Minibinder swaps against a Bacillota MarR-type protein

The binder covers a largely helical surface, with an adjoining loop, on an HTH marR-type domain-containing protein from Bacillota. All structures here are computed, and the effect of each swap is inferred from those predictions rather than measured.

Target: MIQKNQSLKKEEEVVQSFVAINKEIIKFTNQNASSLGLTVLQMGILNTIYGIPNITLKSISERLSVPKSTVSVNVDELVNLGLIERKPSSEDRREVKLKVTTQGRETSIKAIENSTSYKAMSLALEQLQETEIQTLLHIHKNLLNSLQQLN

Starting binder, 70 residues: MTAKEFLKSILRVKKSELSEEDIAFIQSIVLSENGESVYEKFKKKGFSGESAKFLLNNIAAIKYLAEEEQ

Modelled complex:
Amino acid sequence: MIQKNQSLKKEEEVVQSFVAINKEIIKFTNQNASSLGLTVLQMGILNTIYGIPNITLKSISERLSVPKSTVSVNVDELVNLGLIERKPSSEDRREVKLKVTTQGRETSIKAIENSTSYKAMSLALEQLQETEIQTLLHIHKNLLNSLQQLN
Amino acid sequence: MTAKEFLKSILRVKKSELSEEDIAFIQSIVLSENGESVYEKFKKKGFSGESAKFLLNNIAAIKYLAEEEQ
Repeated sequence: MIQKNQSLKKEEEVVQSFVAINKEIIKFTNQNASSLGLTVLQMGILNTIYGIPNITLKSISERLSVPKSTVSVNVDELVNLGLIERKPSSEDRREVKLKVTTQGRETSIKAIENSTSYKAMSLALEQLQETEIQTLLHIHKNLLNSLQQLN
Repeated sequence: MTAKEFLKSILRVKKSELSEEDIAFIQSIVLSENGESVYEKFKKKGFSGESAKFLLNNIAAIKYLAEEEQ
């Protein structure tokens, strides 16, 4: 819809809308991690290890776009919390493989349950009709594809 | 939501059809201790690099949903 009395560019409005929504989604991620006694980065690392047993620090660093030294510090903290354990890599004796402990798996499952339930989003979506939700998803899919093709 | 439904939603754009064989393969990989070779296993099965990356980005959620269904 075009408003005749405003000069704002539609692309700016769309970007600002994504920024605002993402900021609110990030708050839920912070609350999820905090409820488990973790930072967001630690929760992300834990979940990565849960999903890919025997992953290395290098791979986590690449996937999360976080320096390997920062990953290493947070892995040390997760080991001290009893959530992760280390195993030496046979391919590079200085490279360790990581797996979750029983407690680490349970913590990761709680984090994922909280994320996939999306309780706050479910409440927000109650104000929309199903057709509006499907239209939104369709628009997001098409826009994402268009943006990815420009790279 | 089932693992199948989730997989269809994240791969719909990048693979026009997601066969039952593809779904079973993905679930078997995420339920096993497969290590760092997961990306290469998806690529060898015929997933595009972009689809394999989407699978990896969501692997923890896929694993959780698949485990709930057992």

The binder's fourth helix lies against target N47, Y50, G51, I52, R63 and the stretch from R105 to E113. One binder loop meets target P53, and another approaches target K141. Each mutant is made from, and compared with, the best design so far, called the baseline.

1. G35L replaces a binder loop glycine whose backbone hydrogen-bonds to that of target P53. The swap probably leaves the binder holding the target less tightly. No reliable complex emerges, perhaps because this close approach needs glycine's small size or flexibility.

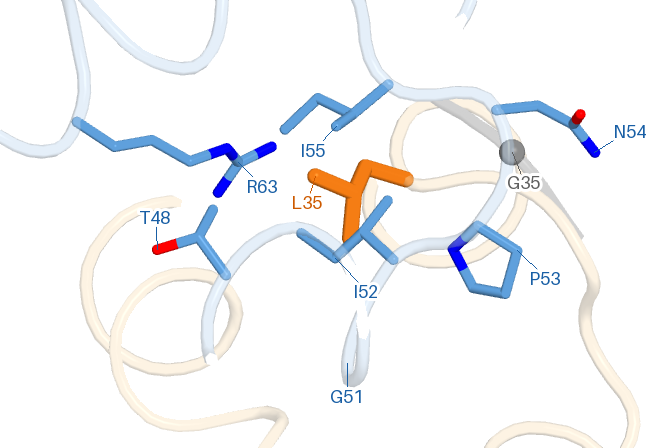
G35L near target P53 and N54, overlaid on the earlier pose, with the old side chain gray, the new orange and target residues blue, as in all close-ups. Only one of the repeated predictions is pictured each time, with dashes for its possible hydrogen bonds; the text goes by what most predictions agree on, which may be fewer bonds.

2. R12K changes a binder loop arginine lying near the like-charged target K141. Introducing it lowers predicted affinity. The mutant has no dependable docking position, and since lysine keeps the charge, the cause is unclear.

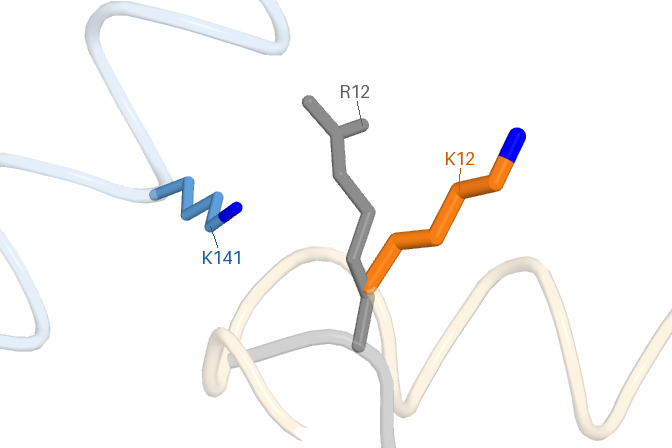
R12K near target K141, overlaid on the earlier pose.

3. E67D shortens a fourth-helix glutamate that hydrogen-bonds to target Y50 and forms a salt bridge with target R105. The mutant seems, in the model, to bind less strongly than the baseline. Its placement is uncertain; shorter reach may be a handicap in this version of the binder.

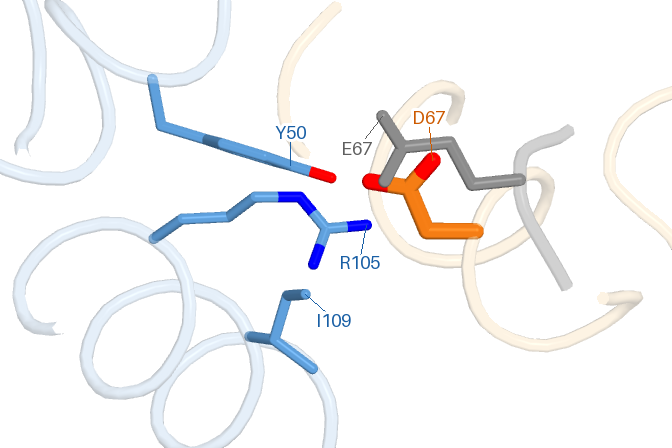
E67D with target Y50, R105 and I109, overlaid on the earlier pose.

4. R12G removes the binder's positive side chain near target K141. With it in place, predicted binding falls. No convincing complex forms. As lysine also fares worse, arginine may contribute something its contacts do not reveal.

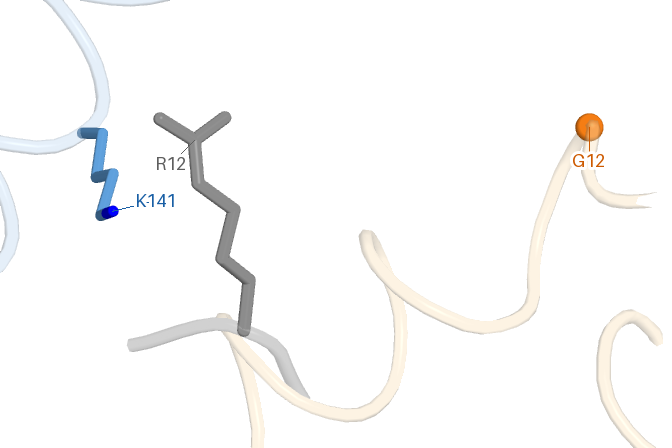
R12G near target K141, overlaid on the earlier pose.

5. L56Q and Y64R come together. Binder L56 rests against target R63, while binder Y64 lies on target I109, I112 and E113 and hydrogen-bonds to E113. The predicted consequence for complex formation is a loss. The binder has no settled position. Both swaps give up hydrophobic surface, but this mutant cannot separate their effects.

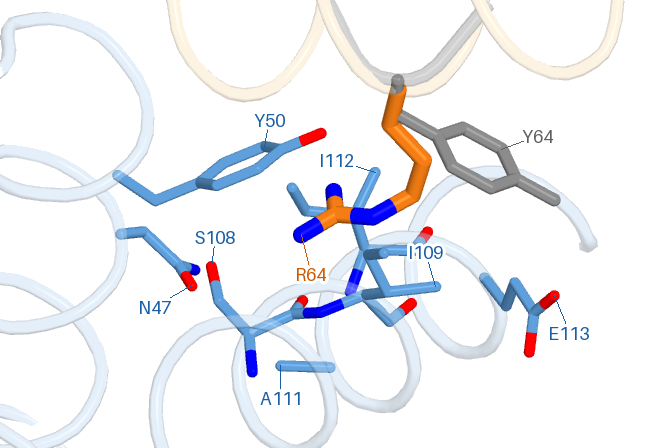
Y64R near target I109, I112 and E113, overlaid on the earlier pose.

6. S37G trims a binder loop serine with no lasting target contact. The model suggests this leaves the binder gripping more tightly, and it becomes the baseline. Glycine makes no lasting contact either, and binder E33 stops leaning on target P53. The loop may benefit from extra backbone freedom.

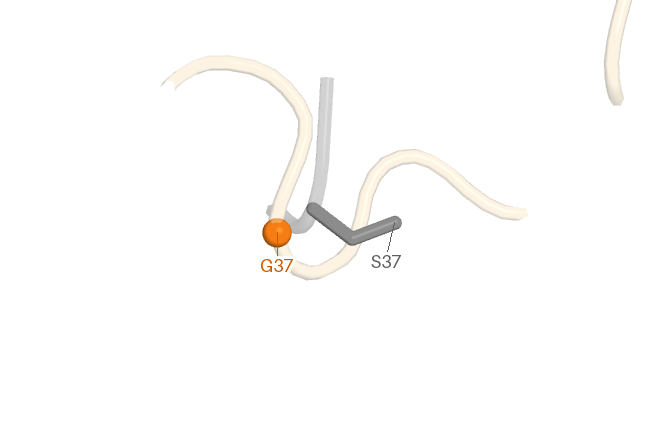
S37G, with no target residue close enough to draw.

7. N34K replaces a binder loop asparagine that only grazes target P53 and N54. Introducing it sharply lowers predicted affinity. No trustworthy complex remains. Lysine might disturb the loop's shape or be repelled by nearby target K97.

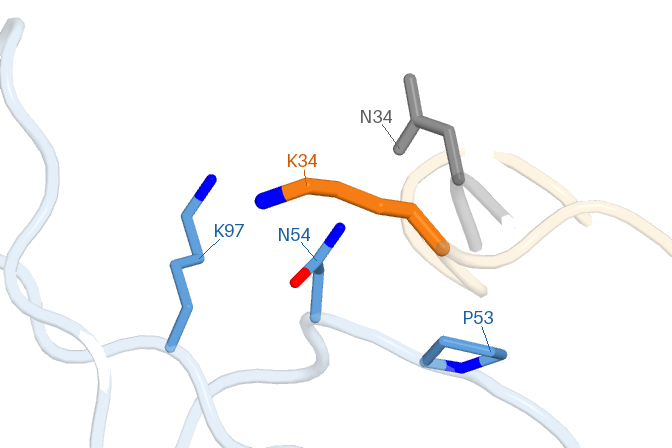
N34K with target P53, N54 and K97, overlaid on the earlier pose.

8. A60V enlarges a fourth-helix alanine nestled against target N47 and Y50. The mutant appears to bind far less strongly in the prediction. The model cannot place it securely, which suggests too little room for a branched side chain.

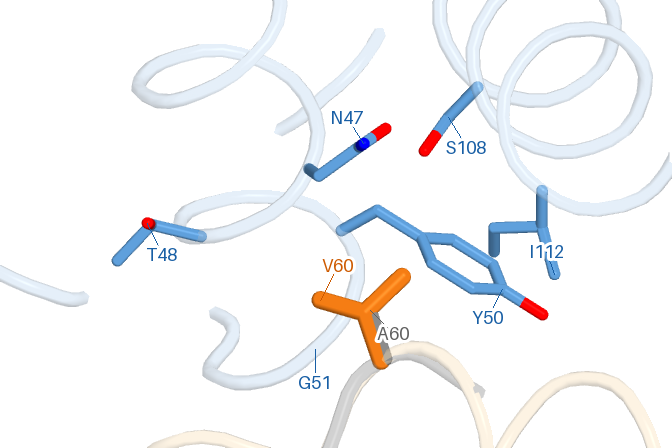
A60V near target N47, Y50 and I112, overlaid on the earlier pose.

9. Y64R now comes alone. The binder's tyrosine covers target I109, I112 and E113, hydrogen-bonds to E113 and shares a backbone hydrogen bond with target Y50. With arginine in place, predicted binding falls steeply. No clear docking survives. Arginine could in principle pair with E113, but the isoleucines likely need the aromatic ring.

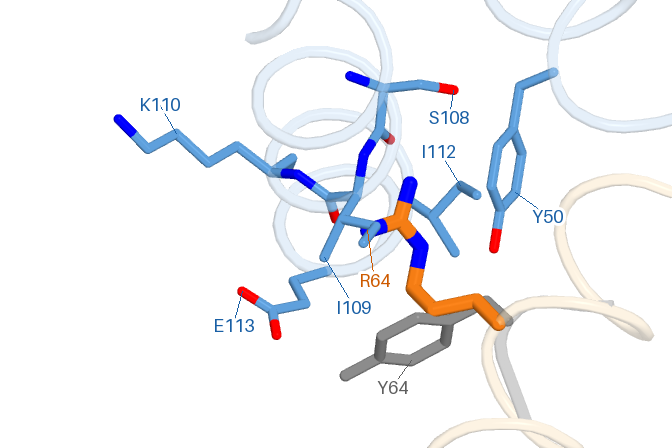
Y64R near target Y50, I109, I112 and E113, overlaid on the earlier pose.

10. K53E and N57D put acids at two fourth-helix positions without lasting target contacts. The computed result is a gain in binding, and both are kept. Each forms a salt bridge with target R63, binder E53 adds a backbone hydrogen bond to it, and binder E50 gains a hydrogen bond to target Q148. Charge complementarity is the likely reason, though neither swap can be credited separately.

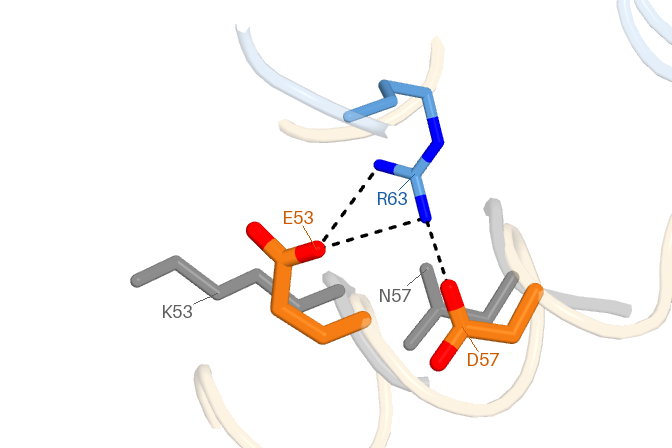
K53E and N57D with target R63.

11. L56E adds another acid, replacing the binder leucine that rests on target R63. It probably leaves the binder less tightly bound. Binder E56 lies against R63 and makes a salt bridge and backbone hydrogen bond with it, but binder E53 loses both its bonds to R63, and binder E50 its bond to target Q148. The acids may compete for one arginine, at the cost of leucine's hydrophobic fit.

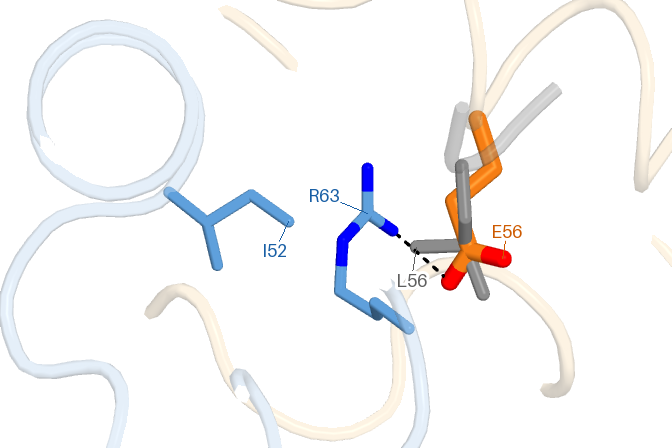
L56E with target I52 and R63.

12. I23V shortens a residue in the binder's second helix that has no lasting target contact. Introducing it raises predicted affinity, and it joins the baseline. Valine also stays clear of the target, while hydrogen bonds from binder E33 to target N54 and binder E50 to target Q148 disappear. The contacts do not explain the gain.

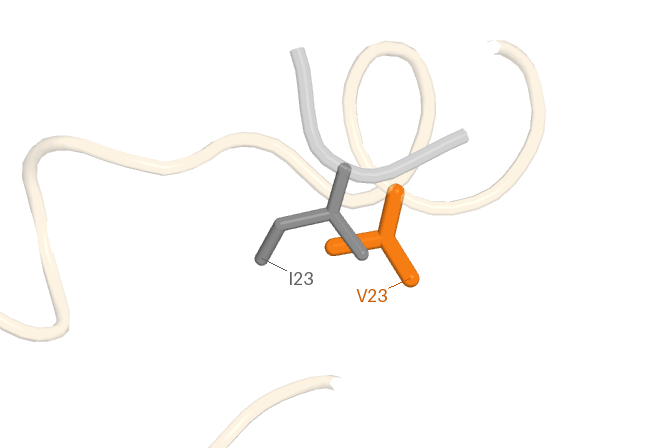
I23V, with no target residue close enough to draw.

13. L56Y puts an aromatic ring in place of the binder leucine, which now touches target I52 and R63. The modelled mutant seems to bind less strongly than the baseline. Tyrosine keeps both contacts and adds a backbone hydrogen bond to R63. Taken with the glutamate and glutamine mutants, this suggests that leucine's compact, nonpolar shape fits best.

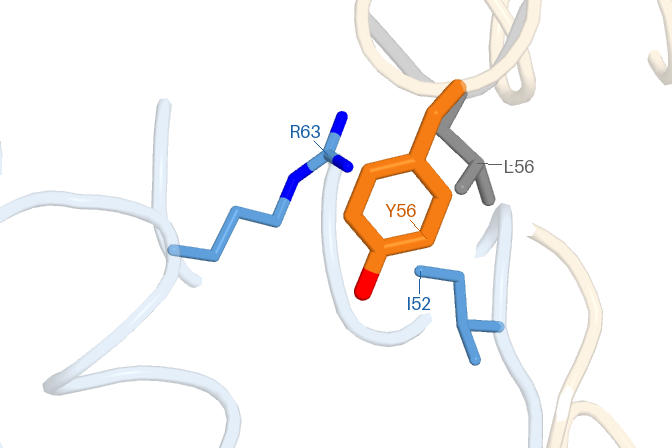
L56Y with target I52 and R63.

14. A60S and E67Y come together. Binder A60 sits against target N47 and Y50, and binder E67 bonds to target Y50 and R105. With both swaps in place, predicted binding falls. Serine trades alanine's packing for a hydrogen bond to the N47 backbone, tyrosine only brushes Y50 and loses the salt bridge, and binder E36 gains contact with target N54. Either swap could be responsible.

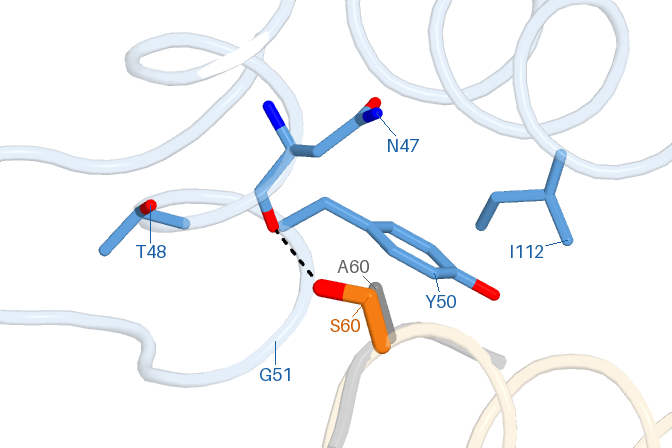
A60S near target N47, Y50 and I112.

15. G37A adds a methyl group to the binder loop glycine, which has no lasting target contact. The prediction is a large loss of binding. Alanine stays off the target too, but binder E36 loses its salt bridge with target K97, while binder K63 gains contact with target G51. As glycine outdoes both serine and alanine, the loop likely needs a backbone conformation that glycine adopts more easily.

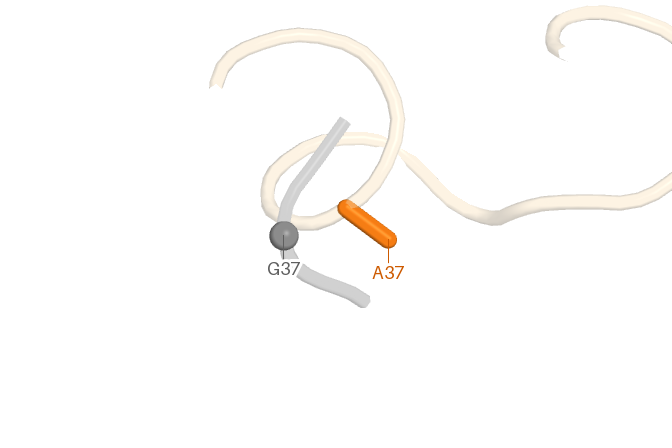
G37A, with the old binder overlaid on the new pose and no target residue close enough to draw.

16. I59T changes a fourth-helix isoleucine lying on target G51 and I52. It probably loosens the binder's hold. Threonine keeps those contacts and hydrogen-bonds to the G51 backbone, which apparently does not make up for its smaller hydrophobic surface.

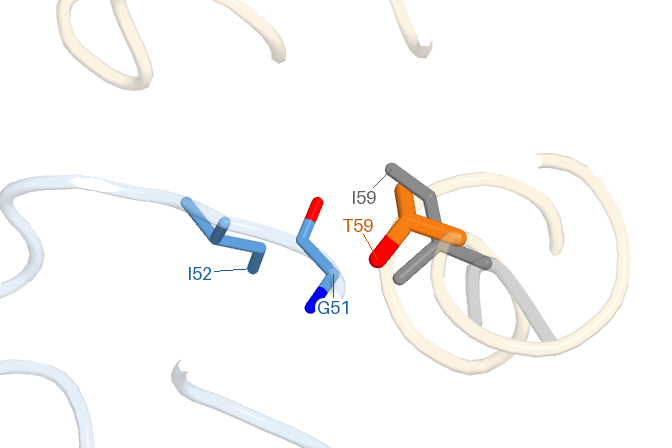
I59T with target G51 and I52.

17. D57F replaces the binder aspartate that forms a salt bridge with target R63. Introducing it greatly lowers predicted affinity. No credible complex results; the lost charge pair and the ring's bulk may both contribute.

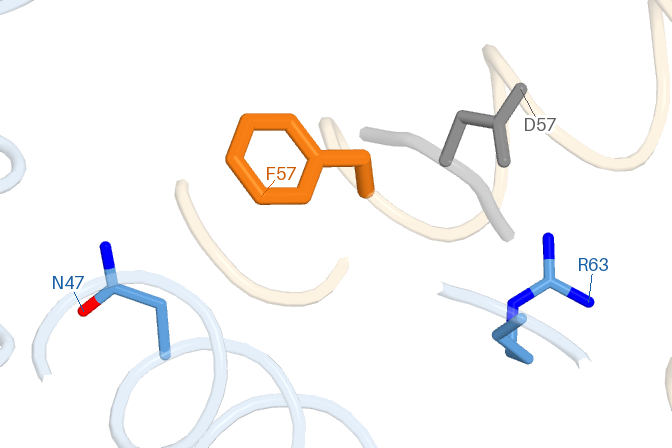
D57F with target N47 and R63, overlaid on the earlier pose.

18. Q27K adds a positive charge to the binder's second helix, at a position with no lasting target contact. The mutant appears in the model to bind more strongly, and becomes the baseline. Lysine makes no lasting contact either, so the interface offers no explanation.

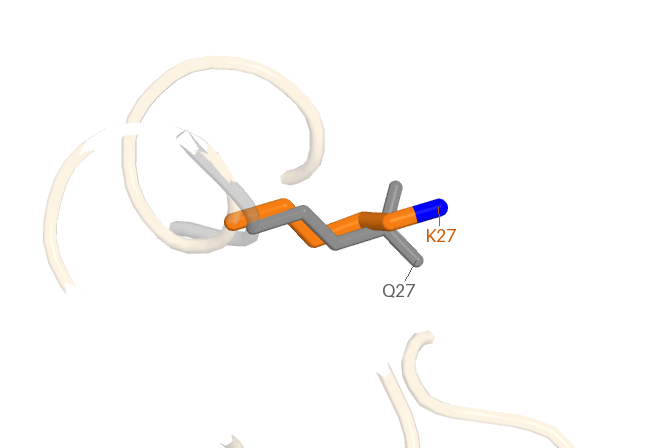
Q27K, with no target residue close enough to draw.

19. E67D returns on the current baseline, where the binder's glutamate still bonds to target Y50 and R105. With it in place, predicted binding stays about level, and the baseline is unchanged. Aspartate keeps the R105 salt bridge but drops the Y50 hydrogen bond. Given the loss in mutant 3, the cost of a shorter acid seems to depend on the rest of the binder.

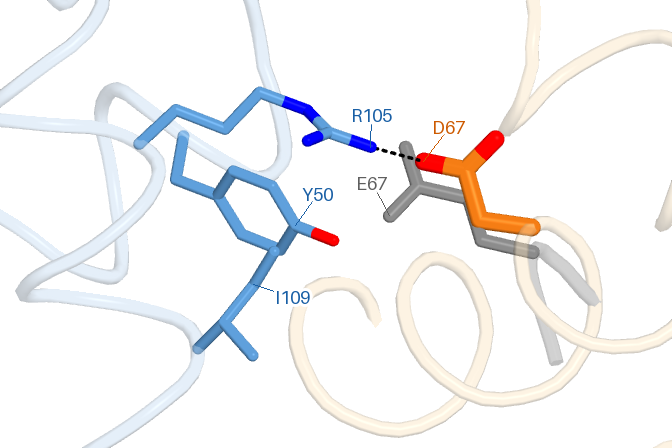
E67D with target Y50, R105 and I109.

The best design is mutant 18, carrying I23V, Q27K, S37G, K53E and N57D. It is predicted to bind far better than the starting binder, with a confidently modelled interface.

Final binder: MTAKEFLKSILRVKKSELSEEDVAFIKSIVLSENGEGVYEKFKKKGFSGESAEFLLDNIAAIKYLAEEEQ

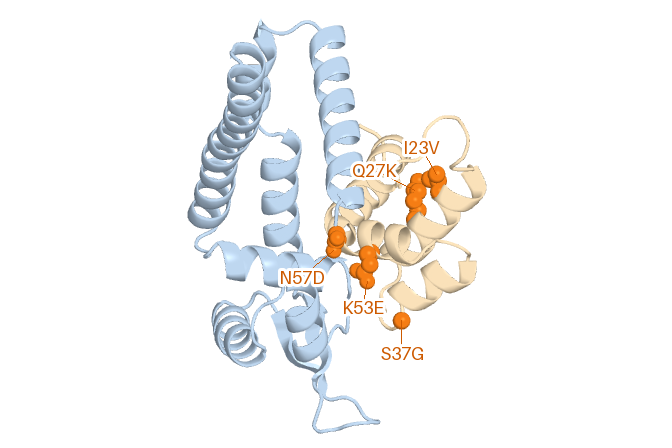
The final complex, with the target pale blue, the binder pale orange and side chains that differ from the start as orange spheres.

The predictions favor a fourth helix with closely fitted hydrophobic residues: binder L56 on target I52 and R63, I59 on target G51 and I52, a small A60 against target N47 and Y50, and aromatic Y64 over target I109, I112 and E113. Binder K63 also holds target Y50, though it is never varied. Acids flank this core, with binder E53 and D57 on target R63 and E67 on target R105, where glutamate is the safer length.

In the binder's loop, the predictions favor glycine at 35 and 37 and asparagine at 34, with E36 reaching target K97. Binder R12, V23 and K27 are preferred for reasons the contacts leave open. The swaps to avoid are added bulk at binder 35, 37, 57 or 60, lysine at 34, and polar or charged replacements at 56, 59 or 64, even where these offer a new hydrogen bond or salt bridge.